Redesigning an antibody Fv against a DUF3301 protein

The target is a DUF3301 domain-containing protein from a Gammaproteobacteria bacterium.

Target sequence: MNALTFLFALAILVWFWQNSLRFREYAVQKCKTVCRDMDLQLLDETVALHKFTLARDGSRQIKILRRYHFEFSLQGYDRYEGSITFLGQGVDHIQLDHPEGQIIMHHDQIKVLH

Starting Fv, numbered sequentially along each chain: VH: QVQLVQSGAEVKKPGSSVKVSCKASGGFFKIFAISWVRQAPGQGLEWMGWILALLDETNYAQKFQGRVIITADESSNTAYMELNSLKSEDTAVYYCAKDPSVEIYPSGPKLDGDLDIWGQGTMVTVSS VL: DIVLTQTPLSLPVSLGDQASISCRSSQSVVDSNGDTLFHWYLQKPGQSPKLLIYKVSNRYSGVPDRFSGSGSGTDFTLKISRVEAEDLGVYFCSQTDGDGTATFGAGTKLELK

The predicted pose of the binder on its target:
Amino acid sequence: MNALTFLFALAILVWFWQNSLRFREYAVQKCKTVCRDMDLQLLDETVALHKFTLARDGSRQIKILRRYHFEFSLQGYDRYEGSITFLGQGVDHIQLDHPEGQIIMHHDQIKVLH
Amino acid sequence: QVQLVQSGAEVKKPGSSVKVSCKASGGFFKIFAISWVRQAPGQGLEWMGWILALLDETNYAQKFQGRVIITADESSNTAYMELNSLKSEDTAVYYCAKDPSVEIYPSGPKLDGDLDIWGQGTMVTVSS
Amino acid sequence: DIVLTQTPLSLPVSLGDQASISCRSSQSVVDSNGDTLFHWYLQKPGQSPKLLIYKVSNRYSGVPDRFSGSGSGTDFTLKISRVEAEDLGVYFCSQTDGDGTATFGAGTKLELK
């Protein structure tokens, strides 16, 4: 008799699915903000989860690492790859790749009064 | 491949100013930093400063602080270096160079300093 | 301020010789990523400098494998296993500190005997 176990596993699976959809929307908004602040054009619908794993932060706490890939344009007709990496709920870094250069933006998640 | 094309040679009198341009052809200016390095005749290389156009942020060598102004025009993909109050010892070839690896922290940008592409150089001669 | 001391200042060689150029830094600088931002450049007569080695030991694209860089702390070395005519010129070491300030060595002229 594993019906209760099956229903519990299904509920966990649904919860993960809903949580992943909410996080993807959050990631899209962060990518839009970053691209807008740098006068870059985020290519719509290119934000996709590439990596999902466990990692330690600087305080040795284990957190979920999520890395999304996206594409952006500099001039409207070109496309280049970028990525945004989250450690838990916070952005760890954003990377922009181009044949002539690479920019990595690190976000300080340390708050004075957290 | 990015090429850095600099403005032509200049002859200046002491006390005047010079403004050297560096145009990035074939590449996008925003993705990398531009460093300025000079070389007096028969001498070594001397770093003057850098600009990161993405953040409109500059860093100058202490020796040139107050005399050097580095700017960028993103619409033309051109960086400029202006050196004021020229002296005869400022006679040198002035280079711009690309720094392709930039990390940005809340405390400011960090550059690796591996200058991979250099302009052809601009000779500036300061004489009476 | 960082001071880079290159030795020798002049290095006469015959083609095919092994060459070794040393650069000593007045202080060790390691960035927040654990990288040592130490680089080597070659300037041939009448030309702009060209990047050879970045971050101590990494050859830049197109640089022949006869060039190798090594070192740690404050002592760094560039080696050329078999000198060719195209290798003649002035070699500069460089170090970048944490705020992007760069310093260059005085240069080592590699020339024929």

Every structure and binding effect here is computed, not measured.

The first step is VH p.Val102Asp in CDR-H3, where the valine's backbone hydrogen-bonds to target Gln102 and Ile104. The result is a far looser predicted binder than the starting design. No reliable pose emerges, perhaps because aspartate suits strand pairing poorly and brings charge against a greasy target strand.

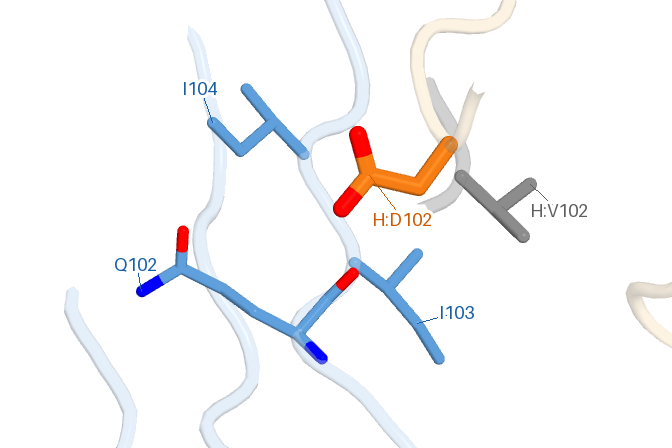
VH p.Val102Asp is shown beside target Gln102, Ile103 and Ile104, with the old side chain gray, the new one orange and the target blue. Here and below, any dashes link polar atoms that lie close in one sampled model; the discussion ignores those that don't recur across predictions.

Step two pairs VH p.Phe28Leu in CDR-H1 with VH p.Leu54Asp in CDR-H2. The phenylalanine touches target Leu74, and the old leucine target Met38 and Ile103. If you make both swaps, predicted binding drops sharply. The pose becomes uncertain, plausibly because both erode hydrophobic contact.

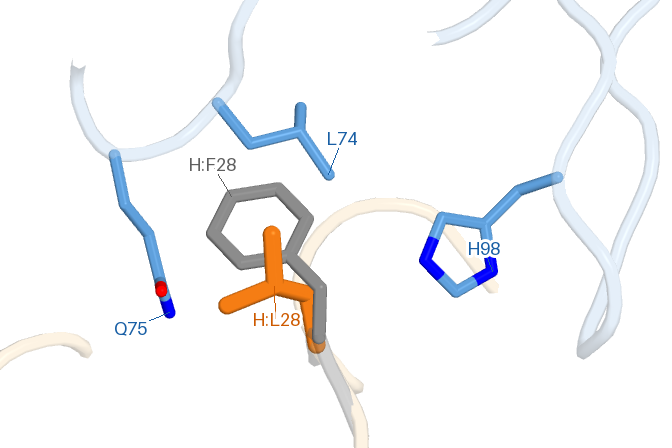
VH p.Phe28Leu is overlaid on the earlier pose near target Leu74, Gln75 and His98.

Next comes VH p.Ile31Thr, at a CDR-H1 residue resting against target Leu74, His98 and Gly101. The predicted outcome is a loss of affinity. Threonine keeps the latter two contacts but misses the leucine, suggesting this position needs nonpolar reach.

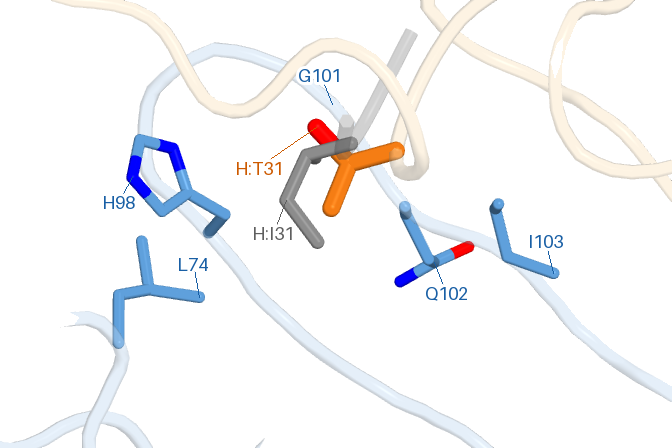
VH p.Ile31Thr appears with target Leu74, His98 and Gly101.

Step four combines VH p.Lys30Leu and VH p.Pro106Leu. The lysine forms a salt bridge with target Asp39 and bonds to the target's Met38 backbone, while the proline grazes target His106. With both introduced, predicted affinity falls steeply. There is no dependable pose, and the missing salt bridge is only one suspect.

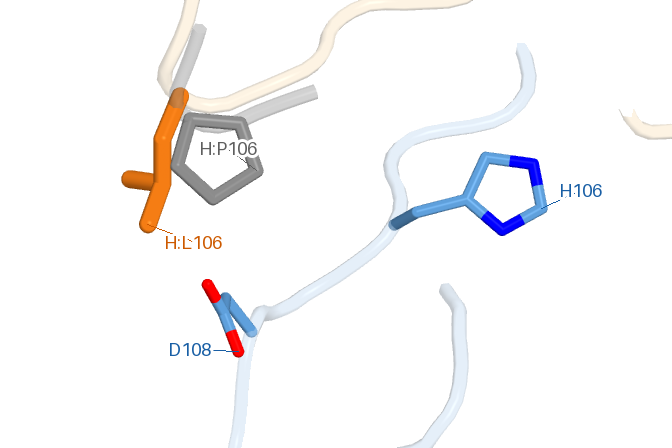
VH p.Pro106Leu is overlaid on the earlier pose near target His106 and Asp108.

VH p.Gly27Ser changes a CDR-H1 residue with no lasting target contact. With it, modelled binding comes out stronger, making this the running best. Serine only brushes target Leu74 and His98, but the pose shifts: VH Phe28 trades target Leu74 for Glu100, and VH Ile31 reaches target Met38. Replacing flexible glycine may steady the loop.

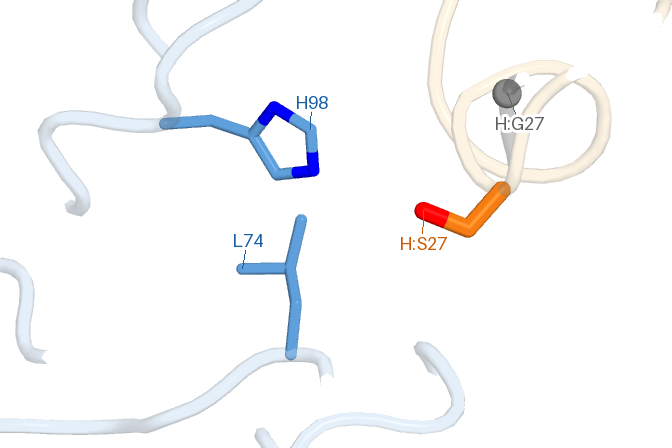
VH p.Gly27Ser appears near target Leu74 and His98, with the old binder overlaid on the new pose.

Step six evaluates VH p.Leu54Met and VH p.Val102Ile. The leucine touches target Met38, and the strand-paired valine now touches target Ile103. The result is a looser predicted binder than the running best. Methionine keeps its partner, while isoleucine keeps the backbone bonds but loses target Ile103. Either swap could be responsible.

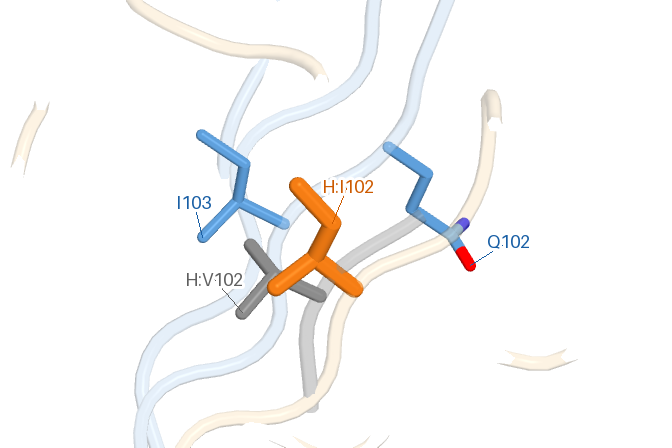
VH p.Val102Ile is drawn with target Gln102 and Ile103.

Step seven brings VH p.Ile31Tyr and VH p.Ile104Leu. The first isoleucine touches target Met38 and Ile103; the second touches target Met105 and pairs with that strand's backbone. If you make both, predicted binding goes up, and they carry forward. Tyrosine bonds to the target's Met38 backbone and nestles among target Met38, Leu40 and Leu74, while leucine adds target Ile103 and Gln109. Both may fill the surface better, though their shares cannot be separated.

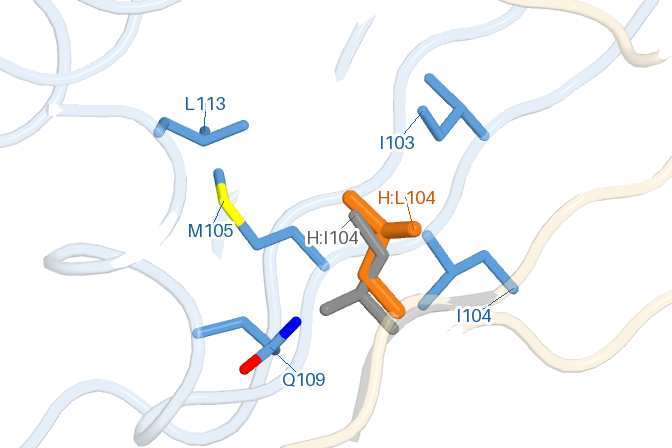
VH p.Ile104Leu appears with target Ile103, Met105 and Gln109.

Next are VH p.Pro106Arg, at a proline now against target Asp108, and VH p.Asp116Asn, at a residue without a stable target partner. The prediction is essentially unchanged affinity, so neither is kept. Arginine adds a backbone hydrogen bond to target Asp108 and asparagine stays unengaged. Packing lost elsewhere may offset the new bond.

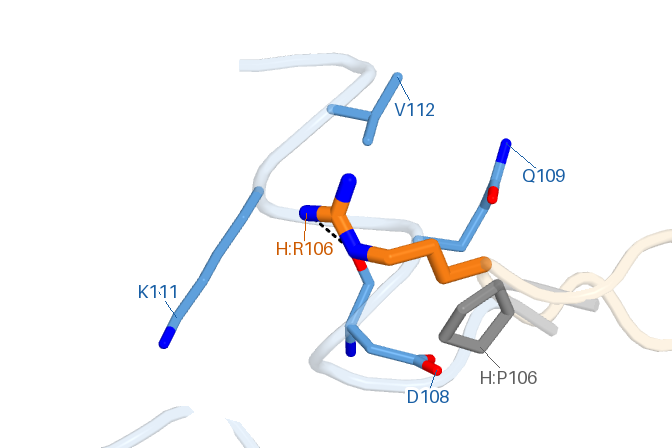
VH p.Pro106Arg is shown near target Asp108, Gln109 and Lys111.

VH p.Tyr31Ala and VH p.Leu104Glu replace the side chains covering the target's Met38 and Met105 patches. With these introduced, computed affinity plunges. No convincing pose remains, likely because alanine leaves a gap and glutamate puts charge on a nonpolar surface.

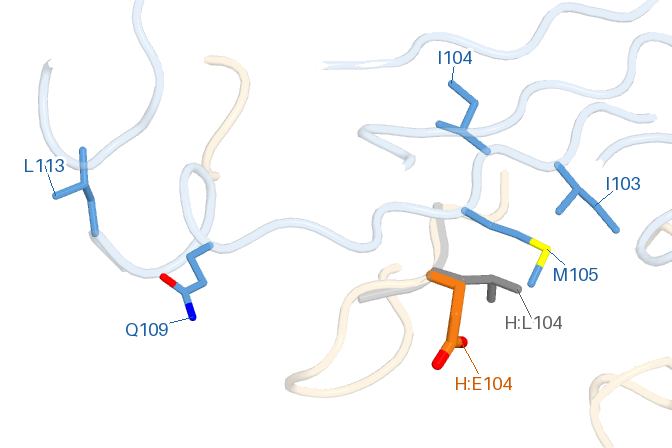
VH p.Leu104Glu appears with target Ile103, Met105 and Leu113.

Step ten joins VH p.Leu54Phe and VH p.Glu103Gln. The leucine touches target Met38 and Leu113; the glutamate touches target Ile104 and hydrogen-bonds to target His106. With both, predicted binding comes out stronger, giving a new running best. Phenylalanine keeps the same partners, and glutamine keeps only the hydrogen bond. Elsewhere, VH Phe28 gains target Leu74 and VH Tyr31 gains target Ile103, so the benefit may be indirect.

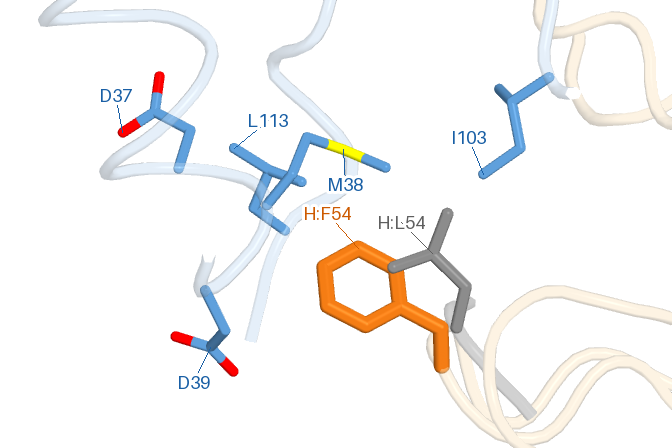
VH p.Leu54Phe is drawn with target Met38, Ile103 and Leu113.

Step eleven evaluates VH p.Phe54Leu, removing the ring beside target Met38 and Leu113, with VL p.Gly98Tyr, at a CDR-L3 position lacking steady contact. The variant is predicted to bind about as tightly as the running best, which stays. Leucine retains only target Met38, and tyrosine finds no partner. The VH Phe54 ring therefore looks dispensable.

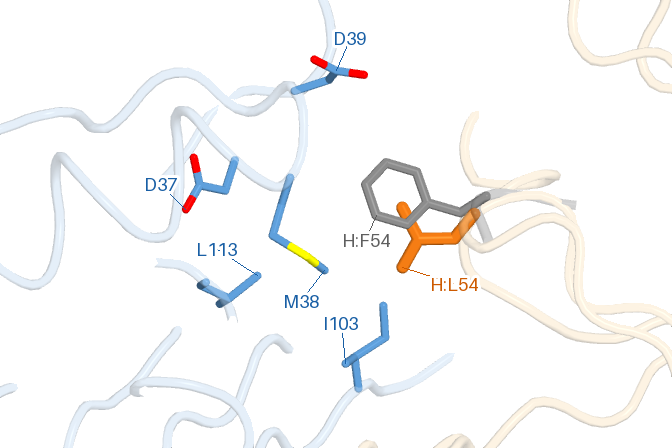
VH p.Phe54Leu appears with target Met38, Ile103 and Leu113.

VH p.Val102Ile now returns alone, at the valine paired with target Gln102 and Ile104. If you make it, predicted binding stays put, and valine remains. Both backbone bonds survive, as expected of another strand-friendly, branched residue. This hints that methionine caused step six's loss, although the surrounding design has since changed.

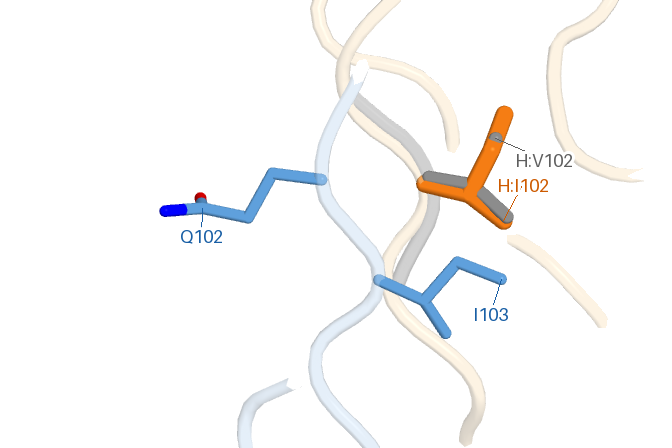
VH p.Val102Ile is shown beside target Gln102 and Ile103.

Next is VH p.Lys98Asn at the base of CDR-H3, where lysine hydrogen-bonds to the backbone of target Glu100. The predicted outcome is a large loss of affinity. Asparagine hardly reaches that residue, and new packing by VH Phe32 does not compensate. Lysine's length, and perhaps its charge, seems important.

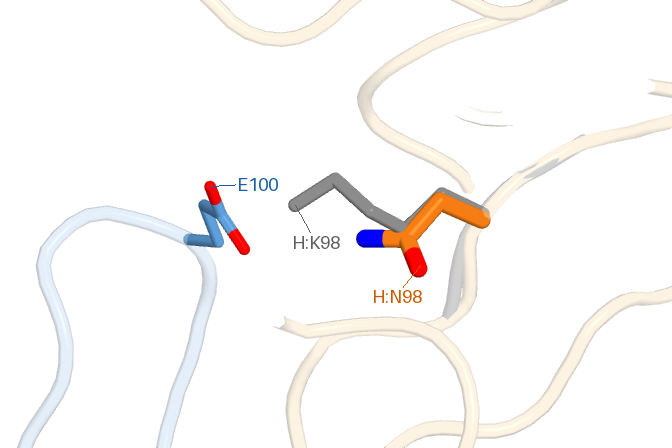
VH p.Lys98Asn appears with target Glu100.

Step fourteen combines VH p.Phe28Leu and VH p.Leu104Thr. The phenylalanine now spans target Leu74, His98, Glu100, Gly101 and Ile103, and the old leucine covers target Ile103 and Met105. With both introduced, modelled affinity falls sharply. VH Leu28 holds only target Leu74 and His98, while threonine stays strand-paired but trades its nonpolar partners for target Gln109. Backbone pairing apparently needs side-chain packing too.

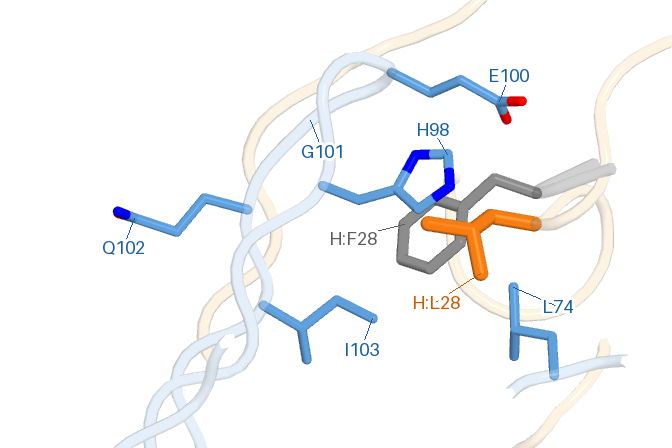
VH p.Phe28Leu is drawn with target Leu74, His98, Glu100 and Ile103.

VH p.Ser27Gly and VH p.Phe28Ile alter two residues whose backbones bond to target Glu100, one of them carrying that same wide-reaching ring. With these swaps, predicted binding comes out far weaker than for the running best. Both bonds vanish and isoleucine touches only target His98, suggesting a looser loop without its aromatic anchor.

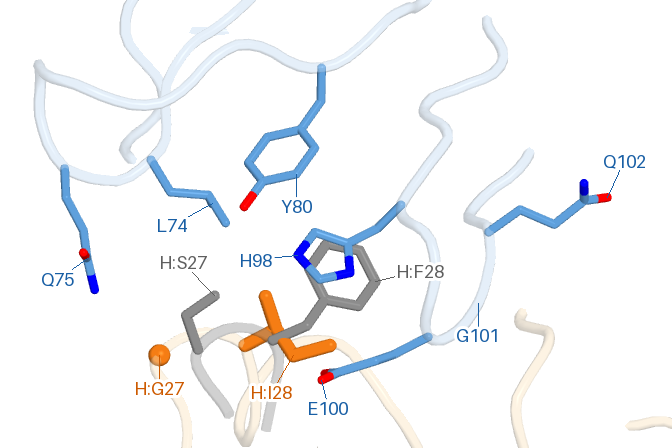
VH p.Ser27Gly and VH p.Phe28Ile appear with target Leu74, His98 and Glu100.

Step sixteen evaluates VH p.Ser27Tyr, at the serine bonded to target Glu100, and VH p.Leu104His, at the leucine over target Ile103 and Met105. The result is a far looser predicted binder. Their backbone bonds persist, but histidine loses target Ile103 and CDR-H1 sheds some packing. Tyrosine's bulk or histidine's polarity could be the cause.

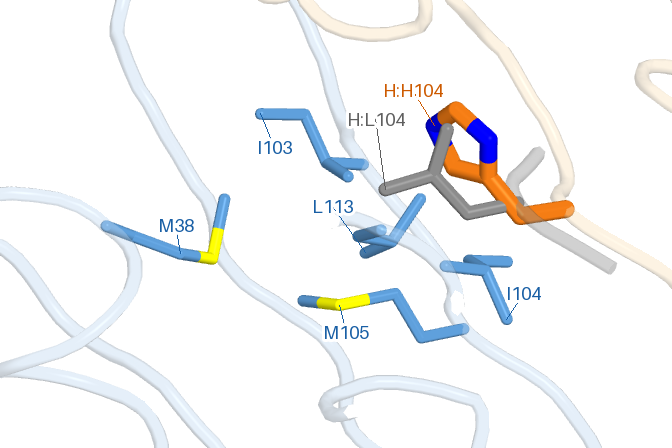
VH p.Leu104His is shown with target Ile103, Ile104 and Met105.

VH p.Ser27Thr and VH p.Lys98Arg change two hydrogen-bond partners of target Glu100. If you make both, predicted binding goes down. Both bonds remain, while threonine adds contact with target Gln75 and arginine with target Glu100, so the contacts do not explain the loss.

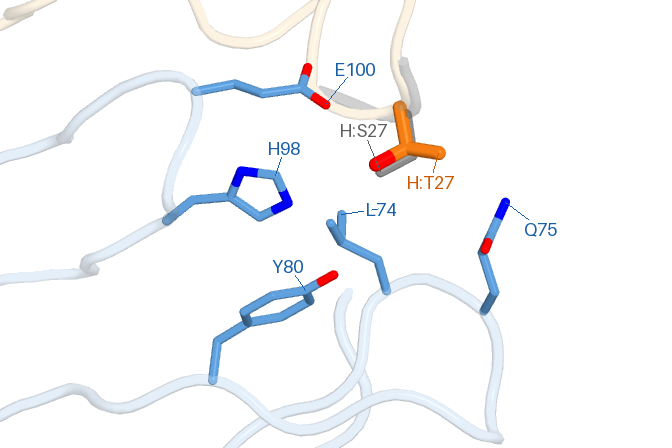
VH p.Ser27Thr appears with target Gln75, His98 and Glu100.

The overall best is the design from step ten, predicted to bind far better than the start. It carries p.Gly27Ser, p.Ile31Tyr, p.Leu54Phe, p.Glu103Gln and p.Ile104Leu, all in VH.

Final sequence: VH: QVQLVQSGAEVKKPGSSVKVSCKASGSFFKYFAISWVRQAPGQGLEWMGWILAFLDETNYAQKFQGRVIITADESSNTAYMELNSLKSEDTAVYYCAKDPSVQLYPSGPKLDGDLDIWGQGTMVTVSS VL: DIVLTQTPLSLPVSLGDQASISCRSSQSVVDSNGDTLFHWYLQKPGQSPKLLIYKVSNRYSGVPDRFSGSGSGTDFTLKISRVEAEDLGVYFCSQTDGDGTATFGAGTKLELK

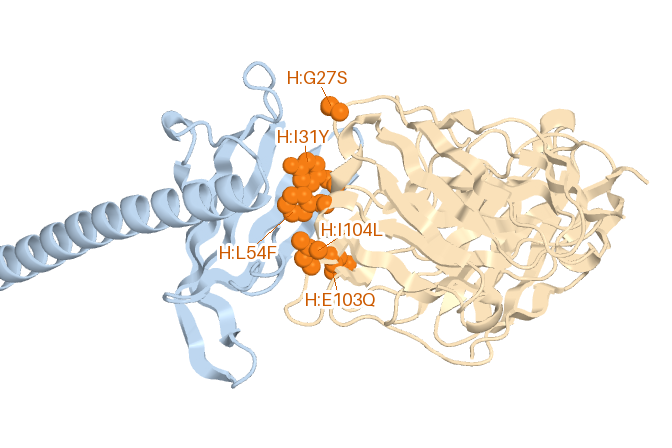
The final complex shows the target in pale blue and the binder in pale orange, with side chains changed from the start as orange spheres.

The predictions favor a binder that works through VH, pairing CDR-H3 with the target strand from Gln102 to His106 and covering the hydrophobic surface beside it. Along that strand, VH position 102 suits valine or isoleucine, VH Gln103 bonds to target His106, and VH position 104 does best with leucine. In CDR-H1, they favor a small serine at VH 27 and aromatic rings at VH Phe28 and Tyr31, which together cover target Met38, Leu40, Leu74, His98 and Ile103. VH position 54 accepts leucine or phenylalanine.

They also favor keeping VH Lys98 for the target's Glu100 backbone and, less certainly, VH Lys30 for target Asp39. They disfavor acidic residues at VH 54, 102 and 104, smaller side chains at VH 28 and 31, and polar ones at VH 104, though much of that evidence comes from paired swaps.